# Reviewing a minibinder against an EssD-like domain protein

A phenylalanine on one strand of the target offered a broad, nonpolar ring in a sheet surface otherwise rich in polar and charged side chains. The target was a type VII secretion system EssD-like domain-containing protein, and its partner was a 93-residue minibinder. None of these binders was made or tested, so all structures and binding effects are predictions.

Target sequence: MDKGKHFTNGRKNRLKPNVRYKTGEYDYFYETDNLGRIEKFETDKLQLTEREKRLSHSKNTLGKVKGQDHAGHLAGDRFGGSPKIDNLVSQLSDVNMKQYKKIENEWAAALKKKPPKEVTVDVEIIYHGNDMRPKEFIVNYSIDGKADFRVIKN

Starting binder: SKEVQQAYADGKAVREQMEADILRLEAKPNRTARDKRDIAQMKQYFFALLLYKSRLRGAADDPKLERKVLRAFQRAITAIYRRFIRNYKARGN

A model of the two together, with the target as the first chain:
């Protein structure tokens, strides 16, 4: 799919259903389900951004529970992830700031080694019924070929 | 195609069984060396199936490549499932 064609309109506030798209500084891959919800984020080569300034990001993610949820990055800003809804999901504040971040810190540490270790990522986003808010994340990864995963309830 | 969708379903079923067993083993307070080896092996199988799924999705616009990846994925599902049954479930797990 051509870059940018995964949004339903020019305002970039909704995603097309049943597409595989790329976004962010390093064109990481994502997939949407039949409701236009992000169900997959993956890359064979996670990278650290060379940009020093953090980008501000959209706060209006699908199914967000006010007072509980953050707009959480699937690929964090330090990995060059898009600041738009094509890389953001509604996450409990604890999920965003602790559970998911802890795993991202492992990835960042591996990428900062000399020489950098290879980091491969495959995140599945699980929903219940027609709820636009994620129920669960299955975060799969490998570091220099050593596989691991974490299940995060949202 | 139906064959591609069936491969996705078969791979998912195997991954779900392994996920449950990995989580159960990781919840044990005193994991044995065998438990740790089983966890590591099942994580490798789990991730391999996800990579094949990703490659198959990425080949959707190239029918020759898609067929090649599909056959590899089907073989991986069968081999991993047989090893999982033989090496783990047959031991009463």
């Amino acid at each position: 799919m051509d870059k940018g064609k995964h949004f339903t309109n020019g305002r970039k506030n909704r995603l097309k259903p049943n597409v595989r798209y790329k976004t962010g500084e390093y064109d990481y891959f994502y997939e949407t389900d039949n409701l236009g919800r992000i169900e997959k984020f993956e890359t064979d080569k996670l990278q650290l951004t060379e940009r020093e300034k953090r980008l501000s990001h959209s706060k209006n993610t699908l199914g967000k529970v006010k007072g509980q949820d953050h707009a959480g990055h699937l690929a964090g800003d330090r990995f060059g992830g898009s600041p738009k809804i094509d890389n953001l999901v509604s996450q409990l504040s604890d999920v965003n700031m602790k559970q998911y971040k802890k795993i991202e810190n492992e990835w960042a540490a591996a990428l900062k080694k000399k020489p950098p270790k290879e980091v491969t990522v495959d995140v599945e986003i699980i929903y219940h019924g027609n709820d636009m808010r994620p129920k669960e994340f299955i975060v799969n990864y490998s570091i220099d070929g050593k596989a691991d995963f974490r299940v995060i309830k949202n | 195609s139906k064959e591609v969708q069936q491969a996705y379903a078969d791979g998912k079923a195997v991954r779900e069984q392994m996920e449950a067993d990995i989580l159960r083993l990781e919840a044990k307070p005193n994991r044995t060396a065998r438990d740790k080896r089983d966890i590591a092996q099942m994580k490798q199988y789990f991730f391999a199936l996800l990579l094949y799924k990703s490659r198959l999705r990425g080949a959707a616009d190239d029918p020759k490549l898609e067929r090649k990846v599909l056959r590899a994925f089907q073989r991986a599902i069968t081999a991993i499932y047989r090893r999982f049954i033989r090496n783990y479930k047959a031991r009463g797990n």

In the starting model, Glu19, Ile22 and Leu23 of the binder's first helix gathered around that ring, target Phe149, while the second helix lay across the neighbouring strands. Each mutant was built from and compared with the baseline, meaning the best design at that point.

## 1. I22L+L23Y+K43V

Together, I22L+L23Y+K43V were predicted to impair binding severely. In the baseline, binder Ile22 and Leu23 on the first helix and Lys43 on the second all rested against target Phe149, and the lysine also formed a salt bridge with target Asp148. The mutant could not be placed reliably on the target. Valine removed the charge, while leucine and the bulkier tyrosine may have fitted poorly around the ring, but their effects could not be separated.

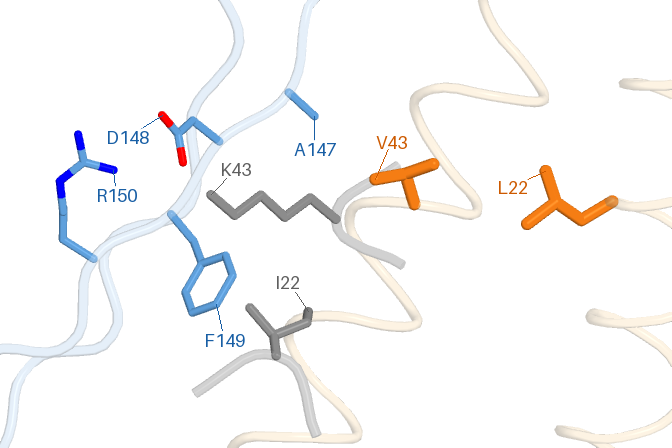
K43V and I22L near target Ala147, Asp148, Phe149 and Arg150, with old side chains in gray, new ones in orange and target residues in blue. These views use one predicted model apiece and draw its polar contacts as dashes; the text counts only contacts that most of the models share.

## 2. E19D

Predicted affinity decreased sharply with E19D. Binder Glu19, on the first helix, had leaned against target Phe149, and with aspartate no dependable bound arrangement emerged. The replacement kept the negative charge but shortened the side chain by a methylene group, suggesting that this position needed enough length to reach the ring.

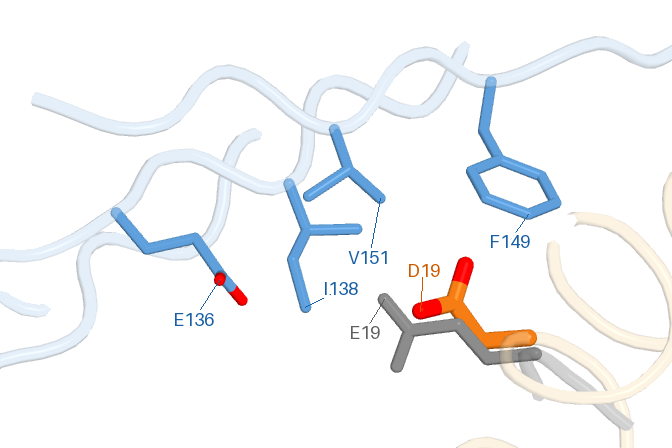
E19D overlaid on the baseline pose, beside target Glu136, Ile138, Phe149 and Val151.

## 3. K43T

The single replacement K43T was predicted to impair binding greatly. Binder Lys43 had supplied both a long hydrocarbon stem against target Phe149 and a positive tip paired with target Asp148. Threonine is short, branched and neutral, so it probably served neither purpose, although the modelled complex was too uncertain to show its contacts.

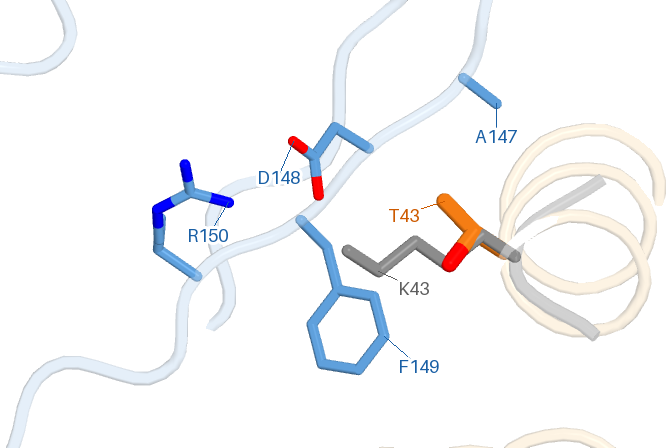
K43T superimposed on the baseline pose, with target Ala147, Asp148, Phe149 and Arg150.

## 4. Q44I+F47S+K53W

With Q44I+F47S+K53W, all on the second helix, predicted affinity decreased steeply. Binder Gln44 had hydrogen-bonded to the backbone of target Gly145, and binder Phe47 had covered target Thr120, Asn140, Tyr141, Ser142 and Ala147. Binder Lys53 had sat near the similarly charged target Lys40.

The mutant had no well-defined docking position. Isoleucine's side chain cannot form a hydrogen bond, serine offers little packing surface, and tryptophan adds considerable bulk. Any of these could have contributed.

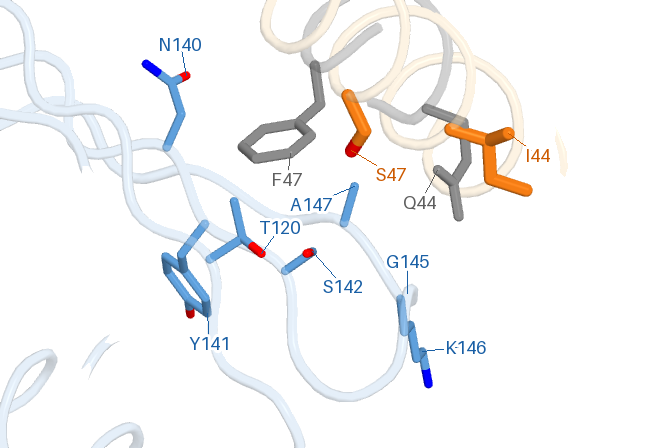
F47S and Q44I laid over the baseline pose, among target residues including Thr120, Asn140, Tyr141, Gly145 and Ala147.

## 5. R15M+F46K+K53L

The combination R15M+F46K+K53L was predicted to impair binding heavily. Binder Arg15, on the first helix, had made a salt bridge with target Glu124, while binder Phe46, on the second, had only grazed target Asn140. No trustworthy complex was obtained for the mutant. Methionine could not keep the salt bridge, and lysine put a charge in a formerly nonpolar position. If K53L relieved any repulsion from target Lys40, that was evidently not enough to compensate.

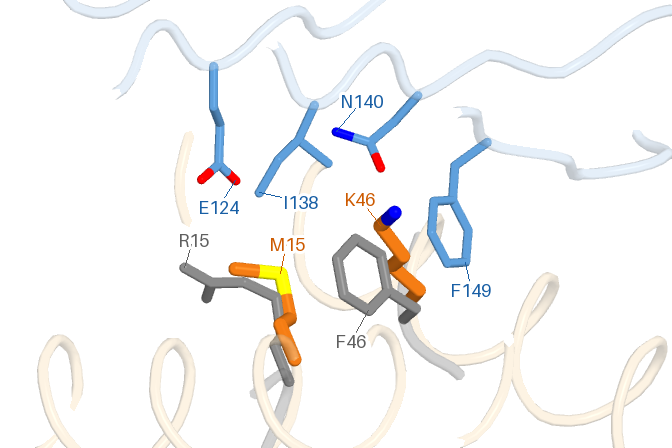
F46K and R15M overlaid on the baseline pose, near target Glu124, Ile138, Asn140 and Phe149.

## 6. K53D

K53D left predicted affinity essentially unchanged. Binder Lys53 had been close to target Lys40, so reversing its charge might have turned repulsion into attraction. The aspartate, however, made no lasting contact with the target, perhaps because it was too short. The replacement was not carried forward.

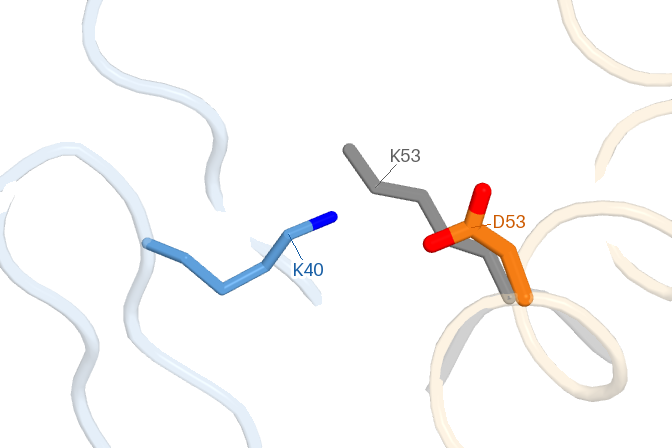
K53D shown with target Lys40.

## 7. G58Q

G58Q was predicted to have little effect on binding. Binder Gly58, on the second helix, had only brushed target Arg20, and glutamine did no more. The position appeared to lie at the rim of the interface, with room for a larger side chain but little for it to engage. The starting design remained the baseline.

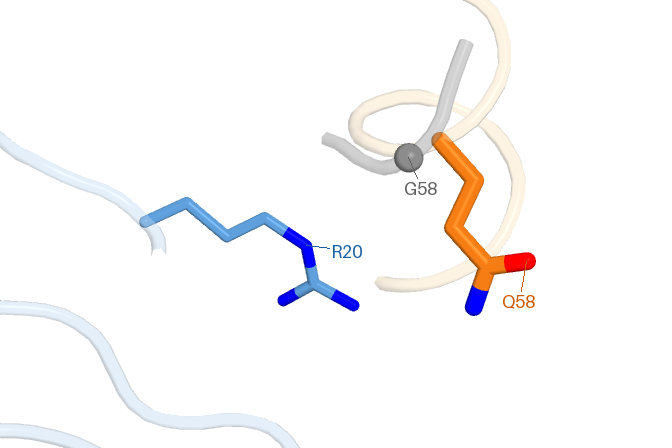
G58Q shown with target Arg20.

## 8. L50K

A large decrease in predicted affinity followed L50K. Binder Leu50, on the second helix, had nestled against target Asp122 and Asn140, whereas the mutant's placement was unreliable. A nearby aspartate might seem to invite lysine, but polar residues also offer surfaces for close packing. The likely cost was losing leucine's fit while bringing a charge into a spot partly shielded from water.

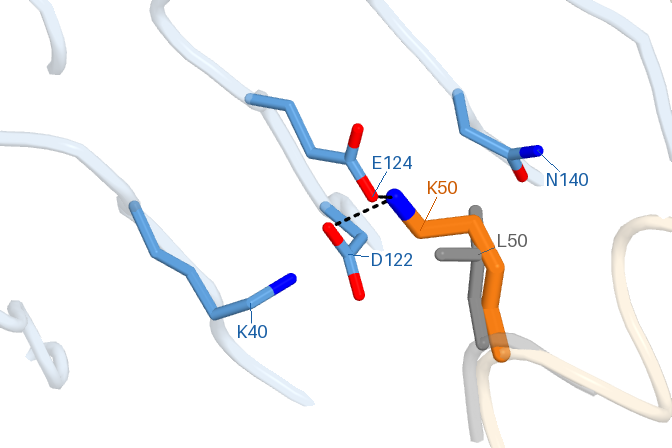
L50K among target Lys40, Asp122, Glu124 and Asn140.

## 9. K43E+L50M+R57S

K43E+L50M+R57S was predicted to impair binding drastically. Along the second helix, binder Lys43 and Arg57 had formed salt bridges with target Asp148 and Glu31 respectively, with binder Leu50 packed between those sites. Glutamate would be expected to repel Asp148, and serine could not replace arginine's charge or reach. With no reliable model of the complex and several changes at once, the effect of the milder L50M stayed unknown.

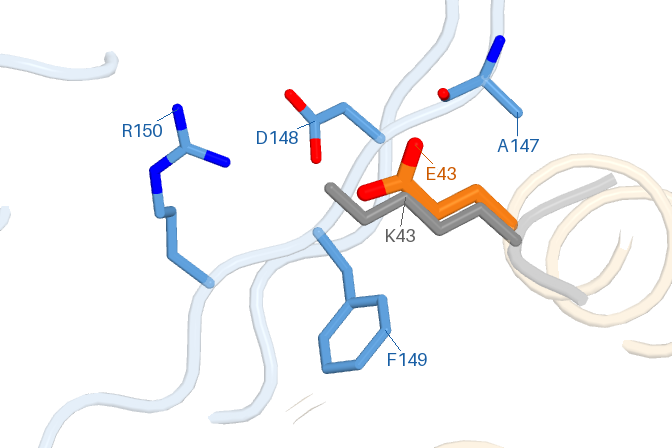
K43E superimposed on the baseline pose, beside target Ala147, Asp148, Phe149 and Arg150.

## 10. F46I+K53R+R57K

Predicted affinity increased greatly with F46I+K53R+R57K. On the second helix, binder Arg53 formed a salt bridge with target Glu31 that Lys53 had lacked, despite lying near the positive target residues Arg20 and Lys40. Binder Lys57 kept the pairing with Glu31 in this model and now rested on Arg20. Binder Ile46, like the phenylalanine before it, scarcely met target Asn140. Elsewhere, binder Arg15 came close to target Lys40.

Arginine's longer reach and broad charged tip plausibly helped at position 53, but no mutant isolated that replacement. All three were carried into the new baseline.

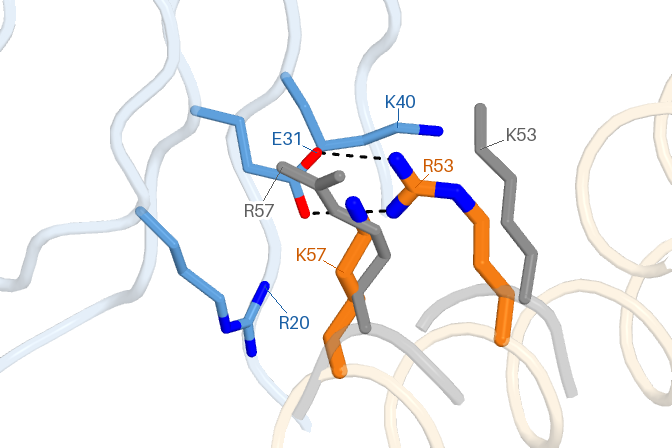
R57K and K53R with target Arg20, Glu31 and Lys40.

## 11. I22V

I22V was predicted to improve binding. Binder Val22 stayed against target Phe149, as isoleucine had, while binder Ile46 gained contact with the same ring and binder Leu23 reached target Val151. Trimming a carbon while keeping a branched, nonpolar shape may have let both helices settle more snugly on the strand. Val22 became part of the baseline.

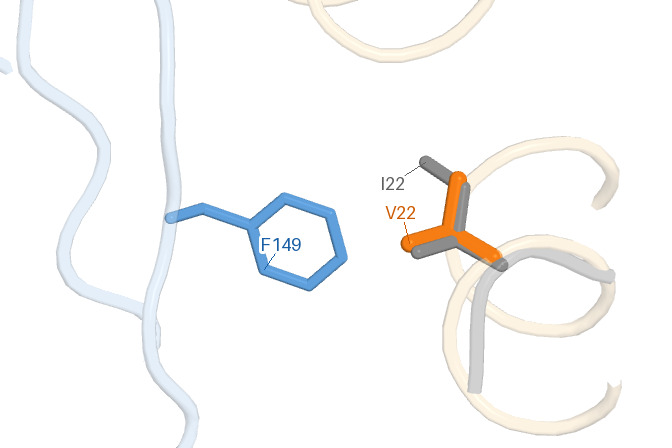
I22V beside target Phe149.

## 12. E19V+L50S+K57M

For E19V+L50S+K57M, predicted affinity decreased by a wide margin. Binder Val19 still touched target Phe149. Binder Ser50 hydrogen-bonded to target Asp122 but lost leucine's contact with target Asn140, and binder Met57 lay against target Glu31 instead of Arg20.

Elsewhere, binder Arg15 paired with target Glu124 and binder Ser54 hydrogen-bonded to Asp122. Binder Leu23 left target Val151, however, and binder Gln44 lost a hydrogen bond to the backbone of target Ala147. The new polar contacts apparently did not make up for what was given up, though no single replacement could be blamed. None was kept.

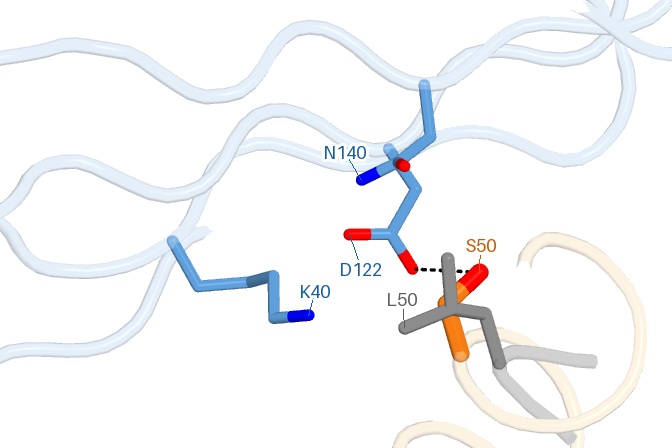
L50S with target Lys40, Asp122 and Asn140.

## 13. E19R

Predicted affinity increased with E19R. Binder Arg19 kept glutamate's contact with target Phe149 and extended to target Ile138. The salt bridge between binder Arg15 and target Glu124 reappeared, while binder Leu23 lost touch with target Val151.

Taken with E19D, this suggested that reach mattered here, since the shorter side chain fared worse and the longer one better. The reversal of charge may also have helped near the target's acidic residues. This mutant became the baseline.

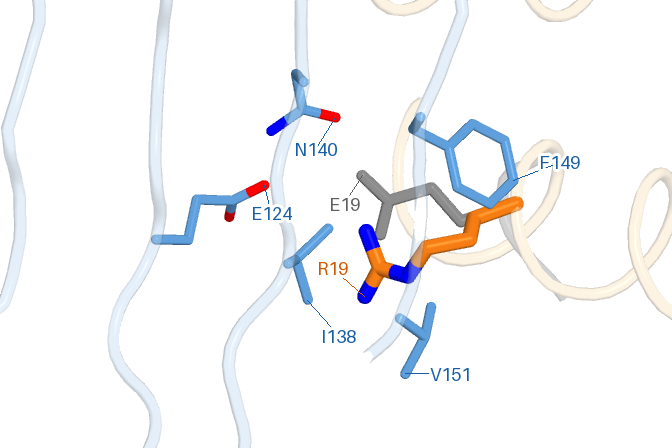
E19R among target Glu124, Ile138, Asn140, Phe149 and Val151.

## 14. P29K

P29K made no appreciable difference to predicted affinity. Binder Pro29 sat in the loop between the first two helices, and neither it nor the lysine held a consistent contact with the target. Extra flexibility and charge seemed to matter little there, and the baseline kept its proline.

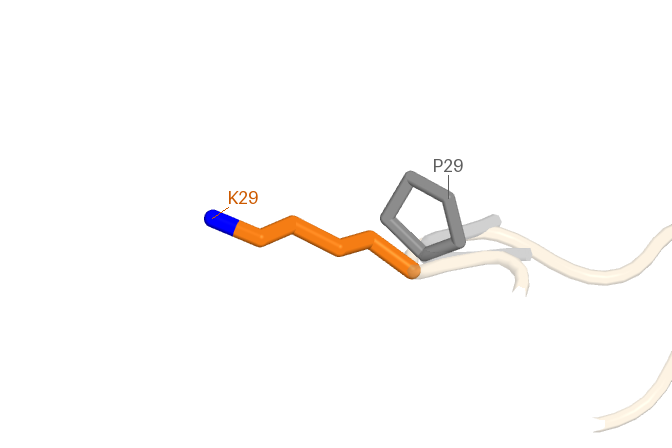
P29K, with no target residue close enough to be drawn.

## 15. F47M

Predicted affinity held roughly steady with F47M. Binder Met47 covered target Thr120, Asn140, Tyr141 and Ala147 much as phenylalanine had, though it missed Ser142, and binder Lys43 gained contact with Ala147. A large, flexible, nonpolar side chain therefore seemed able to stand in for the aromatic ring. With no clear gain, Phe47 stayed in the baseline.

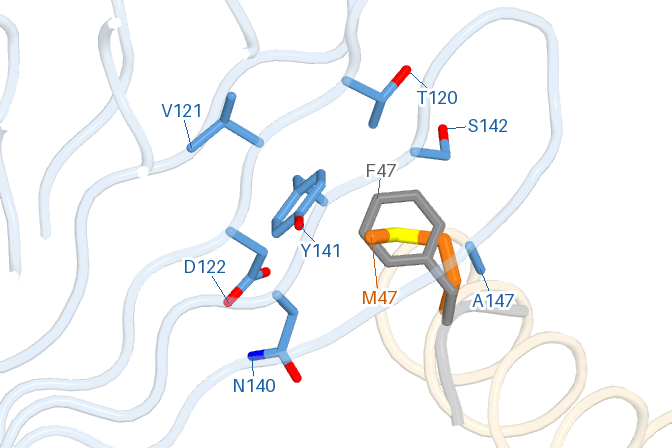
F47M with target residues including Thr120, Asn140, Tyr141, Ser142 and Ala147.

## 16. K43D

K43D was predicted to impair binding profoundly. Binder Lys43 had still been lying against target Phe149 and pairing with target Asp148, and the mutant found no convincing bound position. Aspartate is both short and negative, so it probably lost the packing and introduced repulsion. Because neutral threonine had also fared badly, losing lysine's length and positive charge appeared costly even without that repulsion.

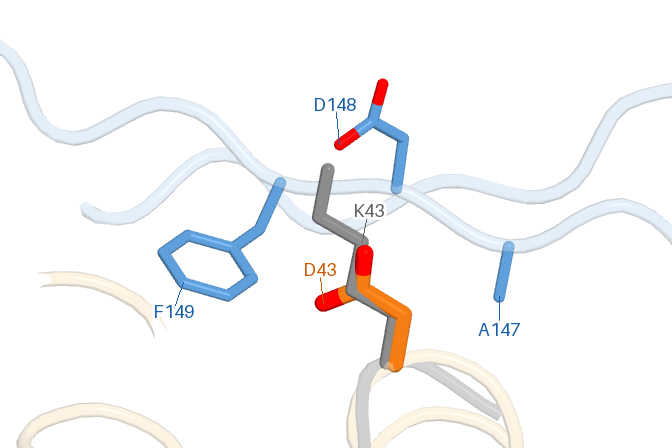
K43D laid over the baseline pose, near target Ala147, Asp148 and Phe149.

## The resulting design

The best design overall carried E19R+I22V+F46I+K53R+R57K, from mutants 10, 11 and 13. Its predicted affinity was far higher than that of the starting binder, and its interface was modelled with confidence.

Final binder: SKEVQQAYADGKAVREQMRADVLRLEAKPNRTARDKRDIAQMKQYIFALLLYRSRLKGAADDPKLERKVLRAFQRAITAIYRRFIRNYKARGN

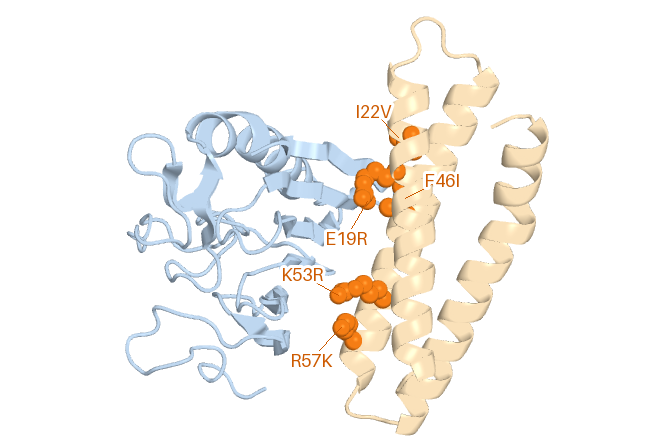
The whole final complex, with the target in pale blue, the binder in pale orange and side chains that differ from the start as orange spheres.

## What this target wants from a binder

The predictions favored surrounding target Phe149 with binder positions 19, 22, 23, 43 and 46. That meant a long side chain at 19, with arginine the best tried, a compact valine at 22, and aliphatic residues at 23 and 46, although those two were never varied alone. Lysine at 43, which also paired with target Asp148, was the best-supported preference, as every mutant lacking it fared far worse.

Across the sheet, the models favored a large nonpolar residue at binder position 47, either phenylalanine or methionine, and leucine at 50 against target Asp122 and Asn140. Near target Glu31 and Arg20, the preferred combination included binder Arg53 for the salt bridge and Lys57, whose contacts in the final model were packing ones. Binder Arg15, Gln44 and Ser54 added polar links to target Glu124, the backbone of Gly145 and Ala147, and Glu42 respectively, but their individual worth was not established. The replacements tried at binder positions 29 and 58 changed little.

Above all, the predictions argued against shortening binder residue 19, putting a short or acidic residue at 43, and placing lysine at 50. Serine at 47 or 50 also looked risky, though that evidence came only from combined replacements.